User: Which surface of the bacterial putative pterin-4-alpha-carbinolamine dehydratase does this nanobody cover?

Target: MSKLSESEVAELLTALTDWELDPESGAIVRHLEFPTFADAIQFVNRVAQDADDHDHHPDIDIRYRRLKVALISHDVGGLTKRDSRMARLIDEQVRRSGM

Starting nanobody: QVQLQESGGGLVQAGGSLRLSCAASGSTFRIGDMGWYRQAPGKEREQVAGISLDGRTKYADSVKGRFTISRDNDTVYLQMNSLKPEDTAVYYCAAEDLFSPRPSDDLAYWGQGTQVTVSS

In silico complex, binder last:
């Protein structure tokens, strides 16, 4: 899977307006906050199913009801289309959560 | 912003083989799943084969064991072996747009088609 160029990443981010690039890691990151811890865990479980279905998994940091979700393709040291697909799926799960 | 172009169609005798290719150009980073579709005269268009972004494949029952889909990034191929007269159709390449998901029978990007004719 080919690494996206800087211009392709820039275009990706115009479509993924809730995601931002972390310049230190090269990952795209979304921060989320839920009404309760249980809501956050339920969201994580839905994302996990999508990640397994597509064989591409985000890095997820859980602090109580706050999440940091990061996507990067570690095998290429940058972003690929798999990160774009998963970011889209995660955005859909956010929408389904009523946020 | 994405253009798809098929090649490799033509006339072949029953039992023969053809290899179709589909090249993508433009904003190809948007391309996700890809597939081959066909439409014979008087029939509805049907999916012949599909291939996911991560390489998982599926096939129509009518071509299983005879056709093989593969991809190299955004170039997709269809190897067609043991061709039958009923495989005669216009074959289309199609692709998903990762940022505008659509049903598999109404994908975002379509080629203009290539004719495959199998004579008995």
């Amino acid at each position: 899977m080919s690494k996206l160029s800087e211009s392709e990443v820039a275009e990706l981010l115009t479509a993924l307006t809730d995601w931002e690039l972390d310049p230190e890691s090269g990952a795209i990151v979304r921060h989320l906050e839920f009404p309760t811890f249980a809501d956050a865990i339920q969201f994580v479980n839905r994302v996990a199913q999508d990640a397994d279905d597509h064989d591409h998994h985000p890095d997820i940091d859980i602090r109580y009801r706050r999440l940091k979700v990061a996507l990067i393709s570690h095998d290429v040291g940058g972003l690929t289309k798999r990160d774009s697909r998963m970011a889209r799926l995660i955005d859909e799960q956010v929408r389904r959560s009523g946020m | 912003q994405v253009q798809l172009q098929e090649s490799g169609g033509g006339l072949v005798q029953a039992g023969g083989s053809l290899r179709l290719s589909c090249a993508a150009s433009g904003s190809t980073f948007r391309i996700g799943d890809m597939g081959w579709y066909r439409q014979a005269p008087g029939k509805e268009r049907e999916q012949v084969a599909g291939i996911s972004l991560d390489g998982r494949t599926k096939y129509a029952d009518s071509v299983k064991g005879r056709f093989t889909i593969s991809r190299d990034n955004d170039t997709v191929y269809l190897q067609m072996n043991s061709l039958k007269p009923e495989d005669t159709a216009v074959y289309y390449c199609a692709a998903e747009d990762l940022f505008s998901p659509r049903p598999s029978d109404d994908l975002a990007y379509w080629g203009q088609g290539t004719q495959v004719t199998v004579s008995s």

Advisor: A mostly helical, highly charged surface, with target Glu8, Glu11 and Leu12 in one stretch and Lys81, Arg85 and Arg88 in another. Numbering is sequential along each chain, with no antibody scheme. Structures and binding outcomes alike are computed, with nothing measured. Each variant is built on, and compared with, the best design so far.

User: Is predicted binding lower or higher after the nanobody replacements F29G and L53I?

Advisor: Lower. In CDR1, Phe29 lies against target Glu8 and Glu11; in CDR2, Leu53 meets target Met1, Lys81 and Arg82. The variant has no reliable pose to show which replacement matters, and the starting design stays.

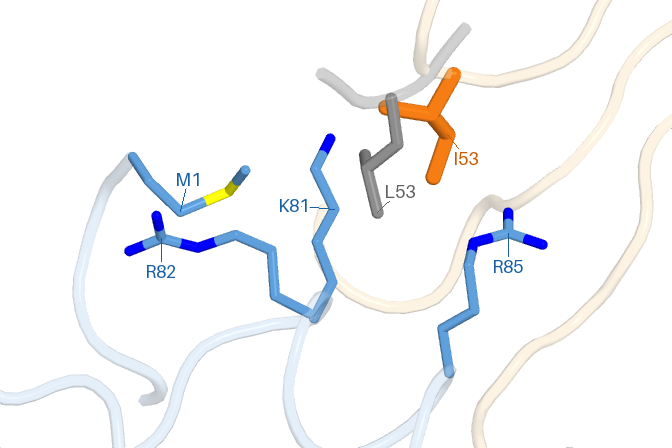
L53I beside target Met1, Lys81, Arg82 and Arg85, with the old side chain gray, the new one orange and target residues blue. Only one of the repeated predictions is pictured each time, with dashes for its possible hydrogen bonds; the text counts only contacts that most of the models share.

User: Do I31V and P103V weaken or strengthen the modelled grip?

Advisor: They strengthen it, and both are kept. Val31 preserves CDR1's backbone hydrogen bond to target Lys81. In CDR3, Val103 rests against target Arg88, where proline had no steady contact. Binder Arg30 gains a salt bridge to target Glu11, Leu98 a backbone bond to target Ser84, and Phe99 trades target Ala15 for Glu11. The loops may settle better, though neither replacement earns the credit alone.

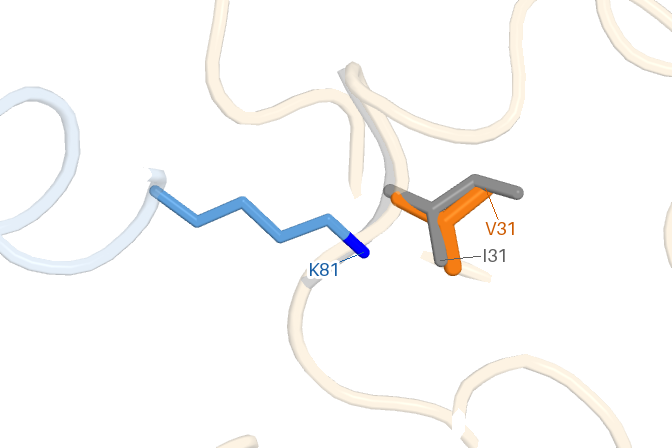
I31V beside target Lys81.

User: True or false: with G32N, predicted binding falls below the best design so far.

Advisor: True, far below, with no dependable pose. Gly32 in CDR1 only grazes target Arg85. Perhaps a side chain lacks room there, or the loop needs glycine's flexibility.

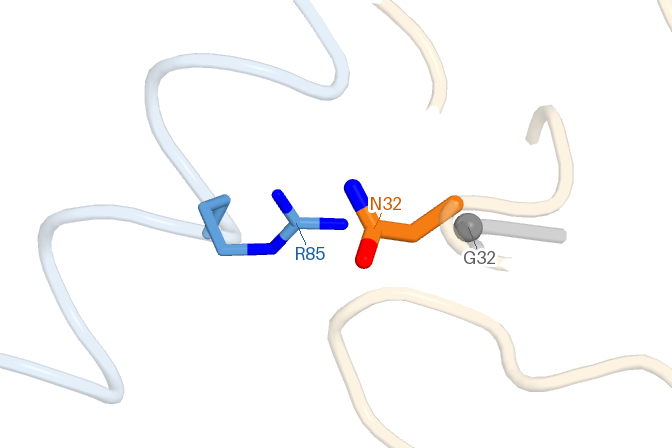
G32N near target Arg85, overlaid on the earlier pose.

User: Is computed binding lower or higher after V31Q and V103N?

Advisor: Much lower, and no convincing complex emerges. The binder's valines supply a backbone bond to target Lys81 and packing against target Arg88. Polar amides may suit one or both sites poorly.

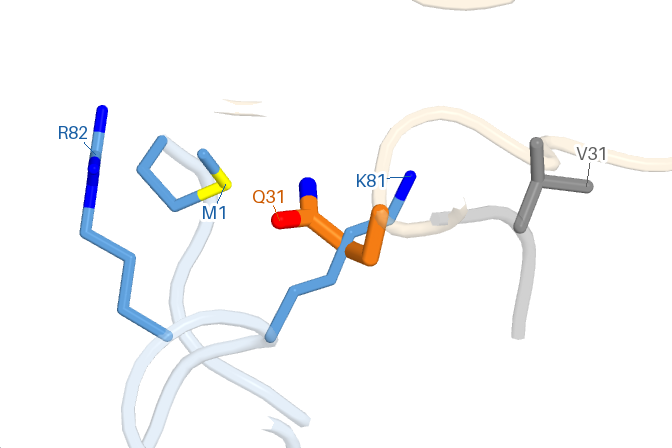
V31Q near target Met1, Lys81 and Arg82, overlaid on the earlier pose.

User: Do T28Q and R102D loosen or tighten the predicted hold?

Advisor: They loosen it, and the pose changes. Thr28 in CDR1 bonds through its backbone to target Lys81, whereas Gln28 merely brushes target Arg88. Arg102 in CDR3 has a salt bridge to target Glu92, a backbone bond to Arg88 and packing against Arg95, despite their like charges. Asp102 holds none of these, plausibly because it is shorter and repelled by Glu92.

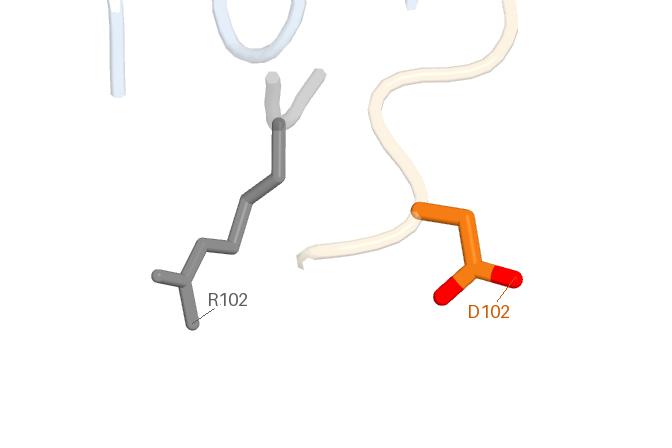
R102D with the old binder overlaid on the new pose, and no target residue near enough to draw.

User: True or false: R30K with L98Q is expected to bind less well.

Advisor: True, far less well, with no trustworthy pose. Binder Arg30 pairs with target Glu11, while Leu98 in CDR3 lies along target Lys81 and Arg85. Lysine keeps the charge but changes its geometry, and glutamine is less hydrophobic than leucine; either could matter.

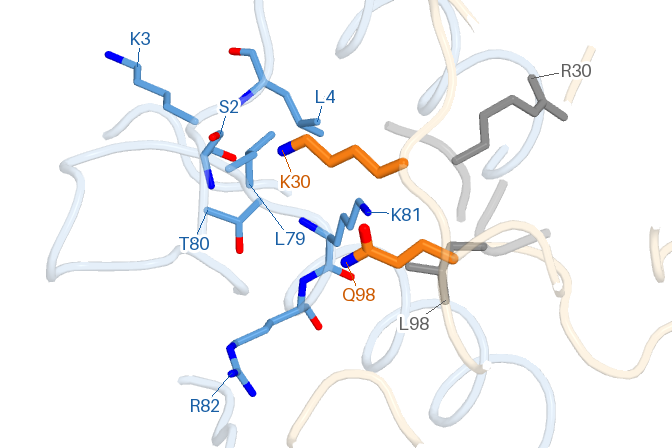
L98Q and R30K overlaid on the earlier pose, with target residues including Leu4, Lys81 and Arg82.

User: Is predicted binding lower or higher after R30I alone?

Advisor: Much lower, and the pose is uncertain. Isoleucine cannot form a salt bridge with target Glu11, which suggests that this charge pair helps anchor CDR1.

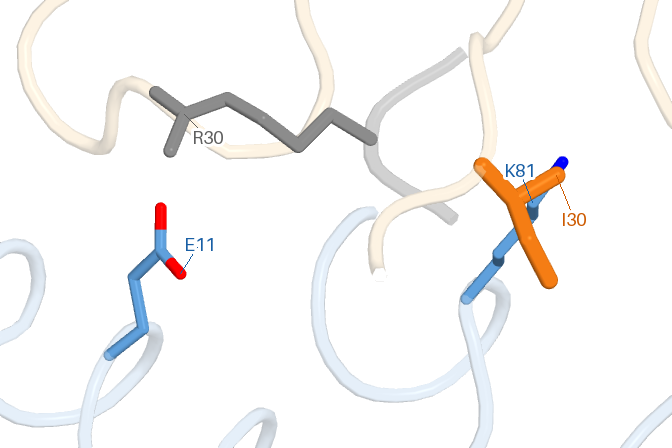
R30I near target Glu11 and Lys81, overlaid on the earlier pose.

User: Does L53I alone weaken or strengthen the modelled grip?

Advisor: It strengthens it and is carried forward. Binder Leu53 now touches target Met1 and Lys81; Ile53 also reaches Arg82 and Arg85. Branching closer to the backbone seems to fit better against the hydrocarbon stems of these basic residues.

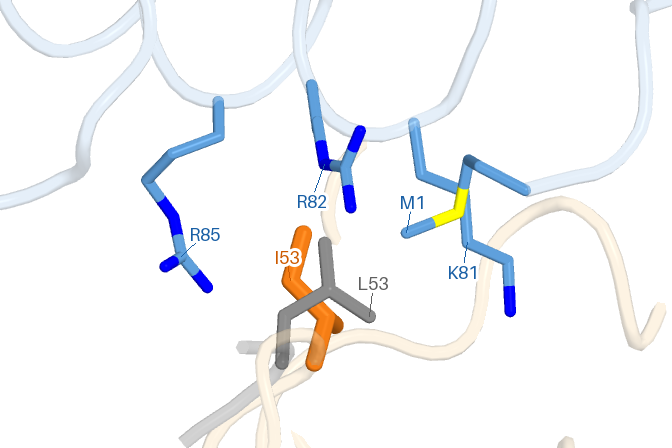
L53I beside target Met1, Lys81, Arg82 and Arg85.

User: True or false: F29G with S52D lowers predicted binding.

Advisor: False; it rises greatly, and both are kept. Binder Gly29 swaps the ring's packing on target Glu8 and Glu11 for a backbone bond to Glu8. Binder Ser27 now hydrogen-bonds to Glu11, and Phe99 reaches Glu8. In CDR2, Asp52 skims target Arg85, where serine had no steady contact, and binder Asp54 takes over the Arg85 salt bridge from Asp33 and Glu96. Added negative charge plausibly suits this basic patch. F29G also appears in the first variant, so its effect may depend on the accompanying residues.

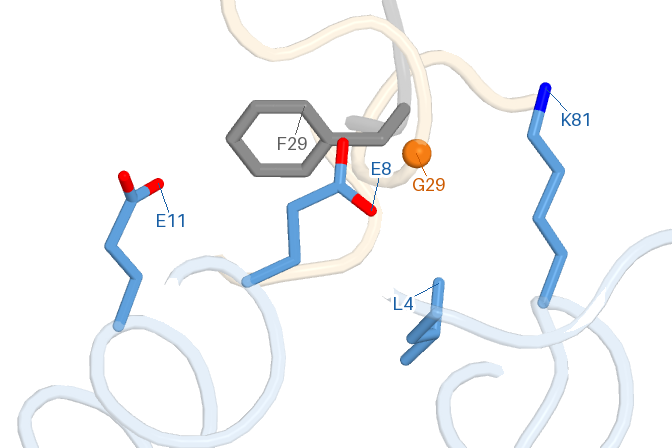
F29G beside target Leu4, Glu8, Glu11 and Lys81.

User: Is computed binding lower or higher after L98I?

Advisor: Much lower. Ile98 keeps the contact with target Lys81 and the backbone bond to Ser84, but loses Arg85. Hydrogen bonds from binder Ser27, Asp97 and Val103 also vanish. Leucine's particular shape probably helps seat CDR3.

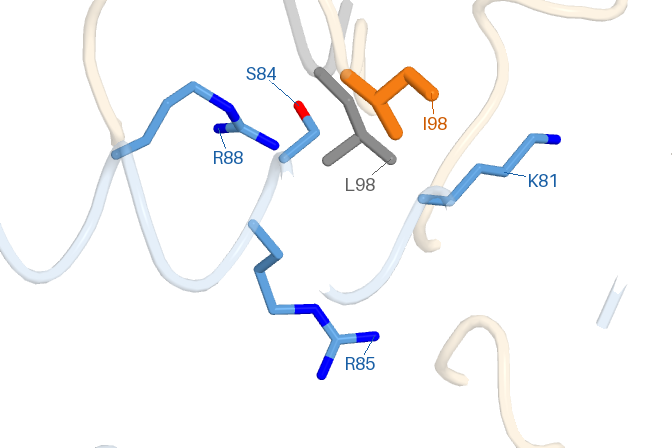
L98I beside target Lys81, Ser84, Arg85 and Arg88.

User: Do R56L and F99D loosen or tighten the predicted hold?

Advisor: They loosen it sharply, leaving no reliable pose. Arg56 in CDR2 hydrogen-bonds to the backbone of target Asp53, which a leucine side chain cannot do. Phe99 in CDR3 nestles among target Leu4, Glu8, Glu11, Leu12 and Ser84, where aspartate would probably face repulsion and lose hydrophobic packing.

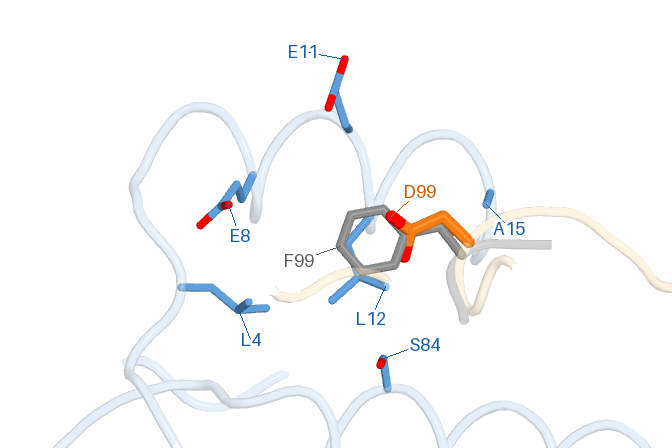
F99D near target Leu4, Glu8, Glu11, Leu12, Ala15 and Ser84.

User: True or false: I53L with L107Y is expected to bind less well.

Advisor: True. Binder Leu53 keeps target Lys81 and Arg85 but loses Met1 and Arg82. Position 107 in CDR3 makes no steady contact either way, so undoing the earlier gain at 53 is the likelier cause.

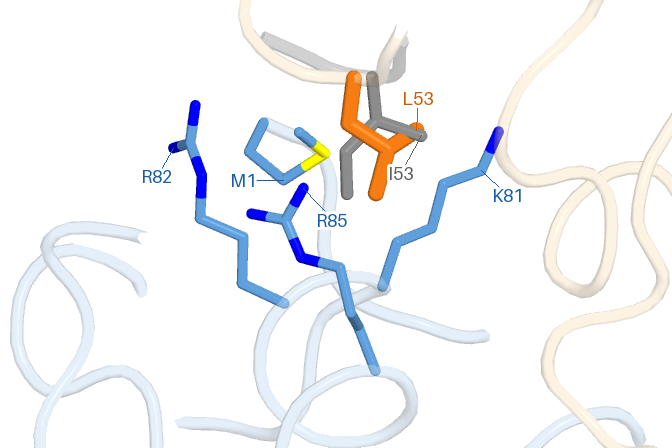
I53L beside target Met1, Lys81, Arg82 and Arg85.

User: Is modelled binding lower or higher after V31I and S100V?

Advisor: Lower. Backbone bonds persist from binder position 31 to target Lys81 and from CDR3 position 100 to target Arg88. However, binder Phe99 slips off target Leu4 and Glu8, Leu98 exchanges its bond to target Ser84 for packing, and Arg102 nears the like-charged target Arg88. The added bulk may displace CDR3.

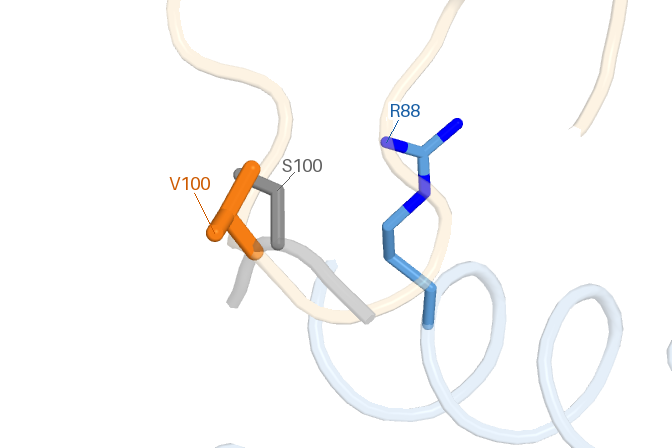
S100V beside target Arg88.

User: Does D54Y weaken or strengthen the predicted grip?

Advisor: It weakens it greatly. Asp54 in CDR2 forms salt bridges with target Arg82 and Arg85. Tyrosine instead leans on target His54 and Arg82 and bonds to the His54 backbone. Binder Asp33 and Glu96 regain Arg85, but Ile53 loses it, and Val103 loses its bond to target Glu92. The new contacts apparently cannot replace a well-placed negative charge.

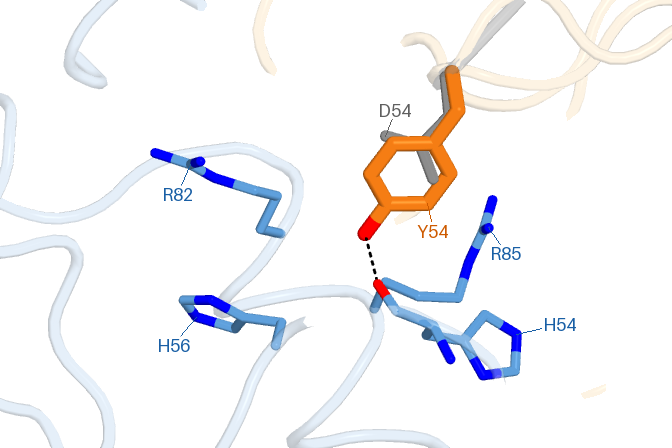
D54Y beside target His54, His56, Arg82 and Arg85.

User: True or false: T28S with D52E lowers computed binding.

Advisor: True, by a wide margin, with no credible pose. Binder Thr28 bonds to target Lys81 through its backbone, and Asp52 only just meets target Arg85. Those contacts don't explain such a loss from conservative replacements.

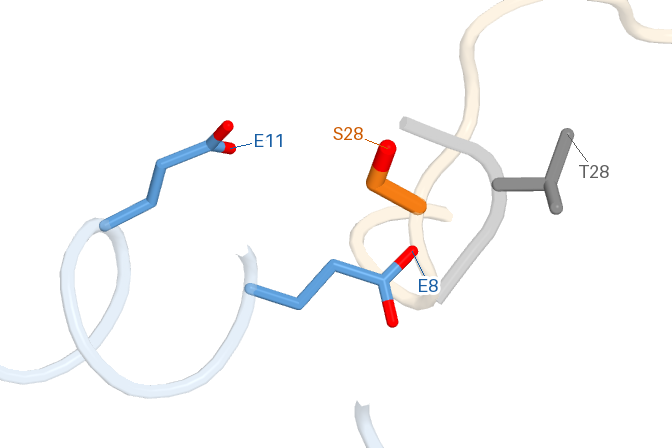
T28S near target Glu8 and Glu11, overlaid on the earlier pose.

User: Is predicted binding lower or higher after F99R and V103W?

Advisor: Much lower, with no dependable pose. Arginine might complement the target glutamates around binder Phe99, but it is a poor substitute for a ring against target Leu4 and Leu12. Tryptophan could also be too large where Val103 meets target Arg88 and Glu92.

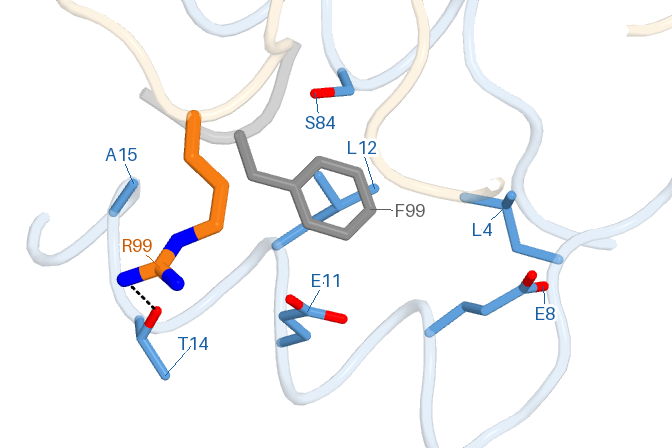
F99R near target Leu4, Glu8, Glu11, Leu12, Ala15 and Ser84.

User: Do L98S and V103D loosen or tighten the modelled hold?

Advisor: They loosen it. Binder Ser98 hydrogen-bonds to target Ser84 and Arg88 but gives up the packing on Lys81 and Arg85. Asp103 has no steady contact, perhaps repelled by target Glu92. Binder Thr28 gains a bond to target Glu8, while Asp97 loses target Arg88 and Arg102 leaves target Arg95. The new hydrogen bonds seem not to repay the losses.

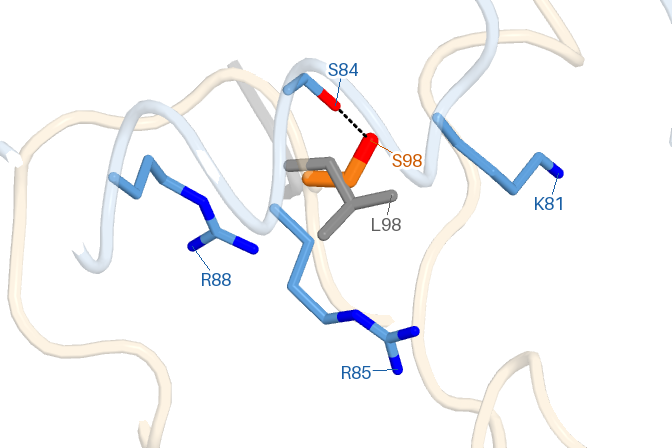
L98S beside target Lys81, Ser84, Arg85 and Arg88.

User: True or false: E96S with L98M is expected to bind less well.

Advisor: True, far less well. Binder Met98 retains leucine's contacts with target Lys81, Ser84 and Arg85, whereas Ser96 in CDR3 loses glutamate's salt bridge to target Arg88. The missing charge is the visible suspect, though methionine may also fit less snugly.

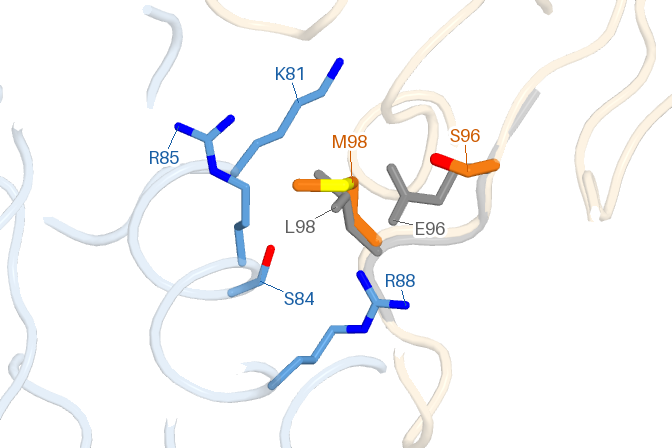
L98M and E96S beside target Lys81, Ser84, Arg85 and Arg88.

User: Is predicted binding lower or higher after V103F?

Advisor: Neither; it is essentially the same, so valine stays. Binder Phe103 keeps target Arg88 and trades the Glu92 contacts for packing on Leu89, while Leu98 gains a backbone bond to target Arg88. These changes appear to cancel.

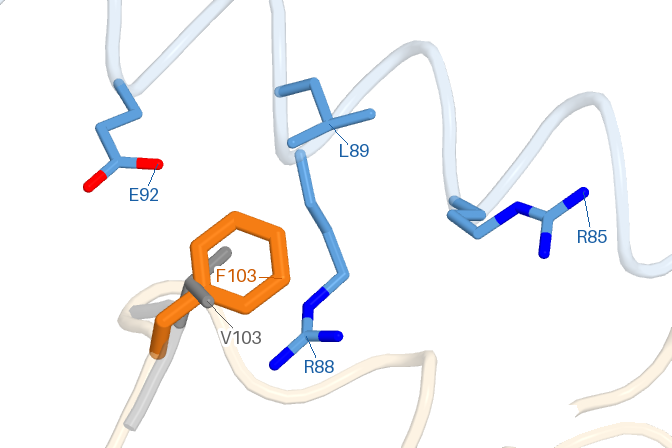
V103F beside target Arg85, Arg88, Leu89 and Glu92.

User: Which design is best overall?

Advisor: The one carrying F29G, I31V, S52D, L53I and P103V. It is predicted to bind far better than the start, with a confidently modelled interface.

Its sequence: QVQLQESGGGLVQAGGSLRLSCAASGSTGRVGDMGWYRQAPGKEREQVAGIDIDGRTKYADSVKGRFTISRDNDTVYLQMNSLKPEDTAVYYCAAEDLFSPRVSDDLAYWGQGTQVTVSS

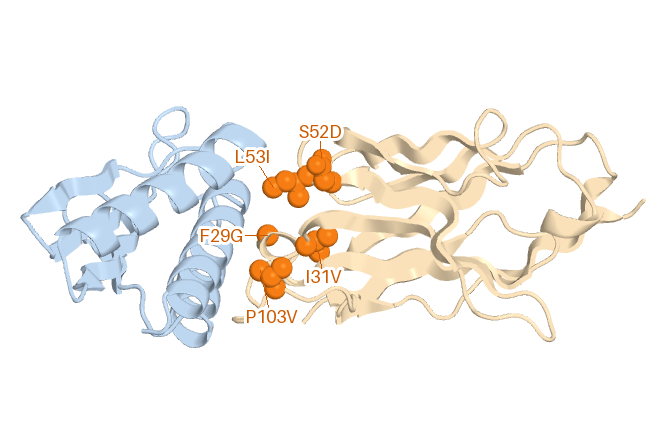
The final complex, with the target pale blue, the binder pale orange and side chains that differ from the start as orange spheres.

User: What does this target want from a binder?

Advisor: The predictions favor complementary charges around closely fitted hydrophobic side chains. Binder Arg30 pairs with target Glu11, Asp54 with target Arg82 and Arg85, Glu96 with target Arg88, and Arg102 with target Glu92. Along the stems of target Lys81 and Arg85, shape matters: isoleucine is preferred at binder position 53 and leucine at 98. Binder Phe99 covers target Leu4 and Leu12, and position 103 accepts valine or phenylalanine against target Arg88. In CDR1, they favor glycine at 32 and, together with Asp52, at 29.

They argue against removing the charge at binder position 30 or 54, giving 32 a side chain like asparagine, or putting isoleucine at 98. Polar or charged residues at 98, 99 and 103 also look unfavorable, although that evidence comes only from paired replacements.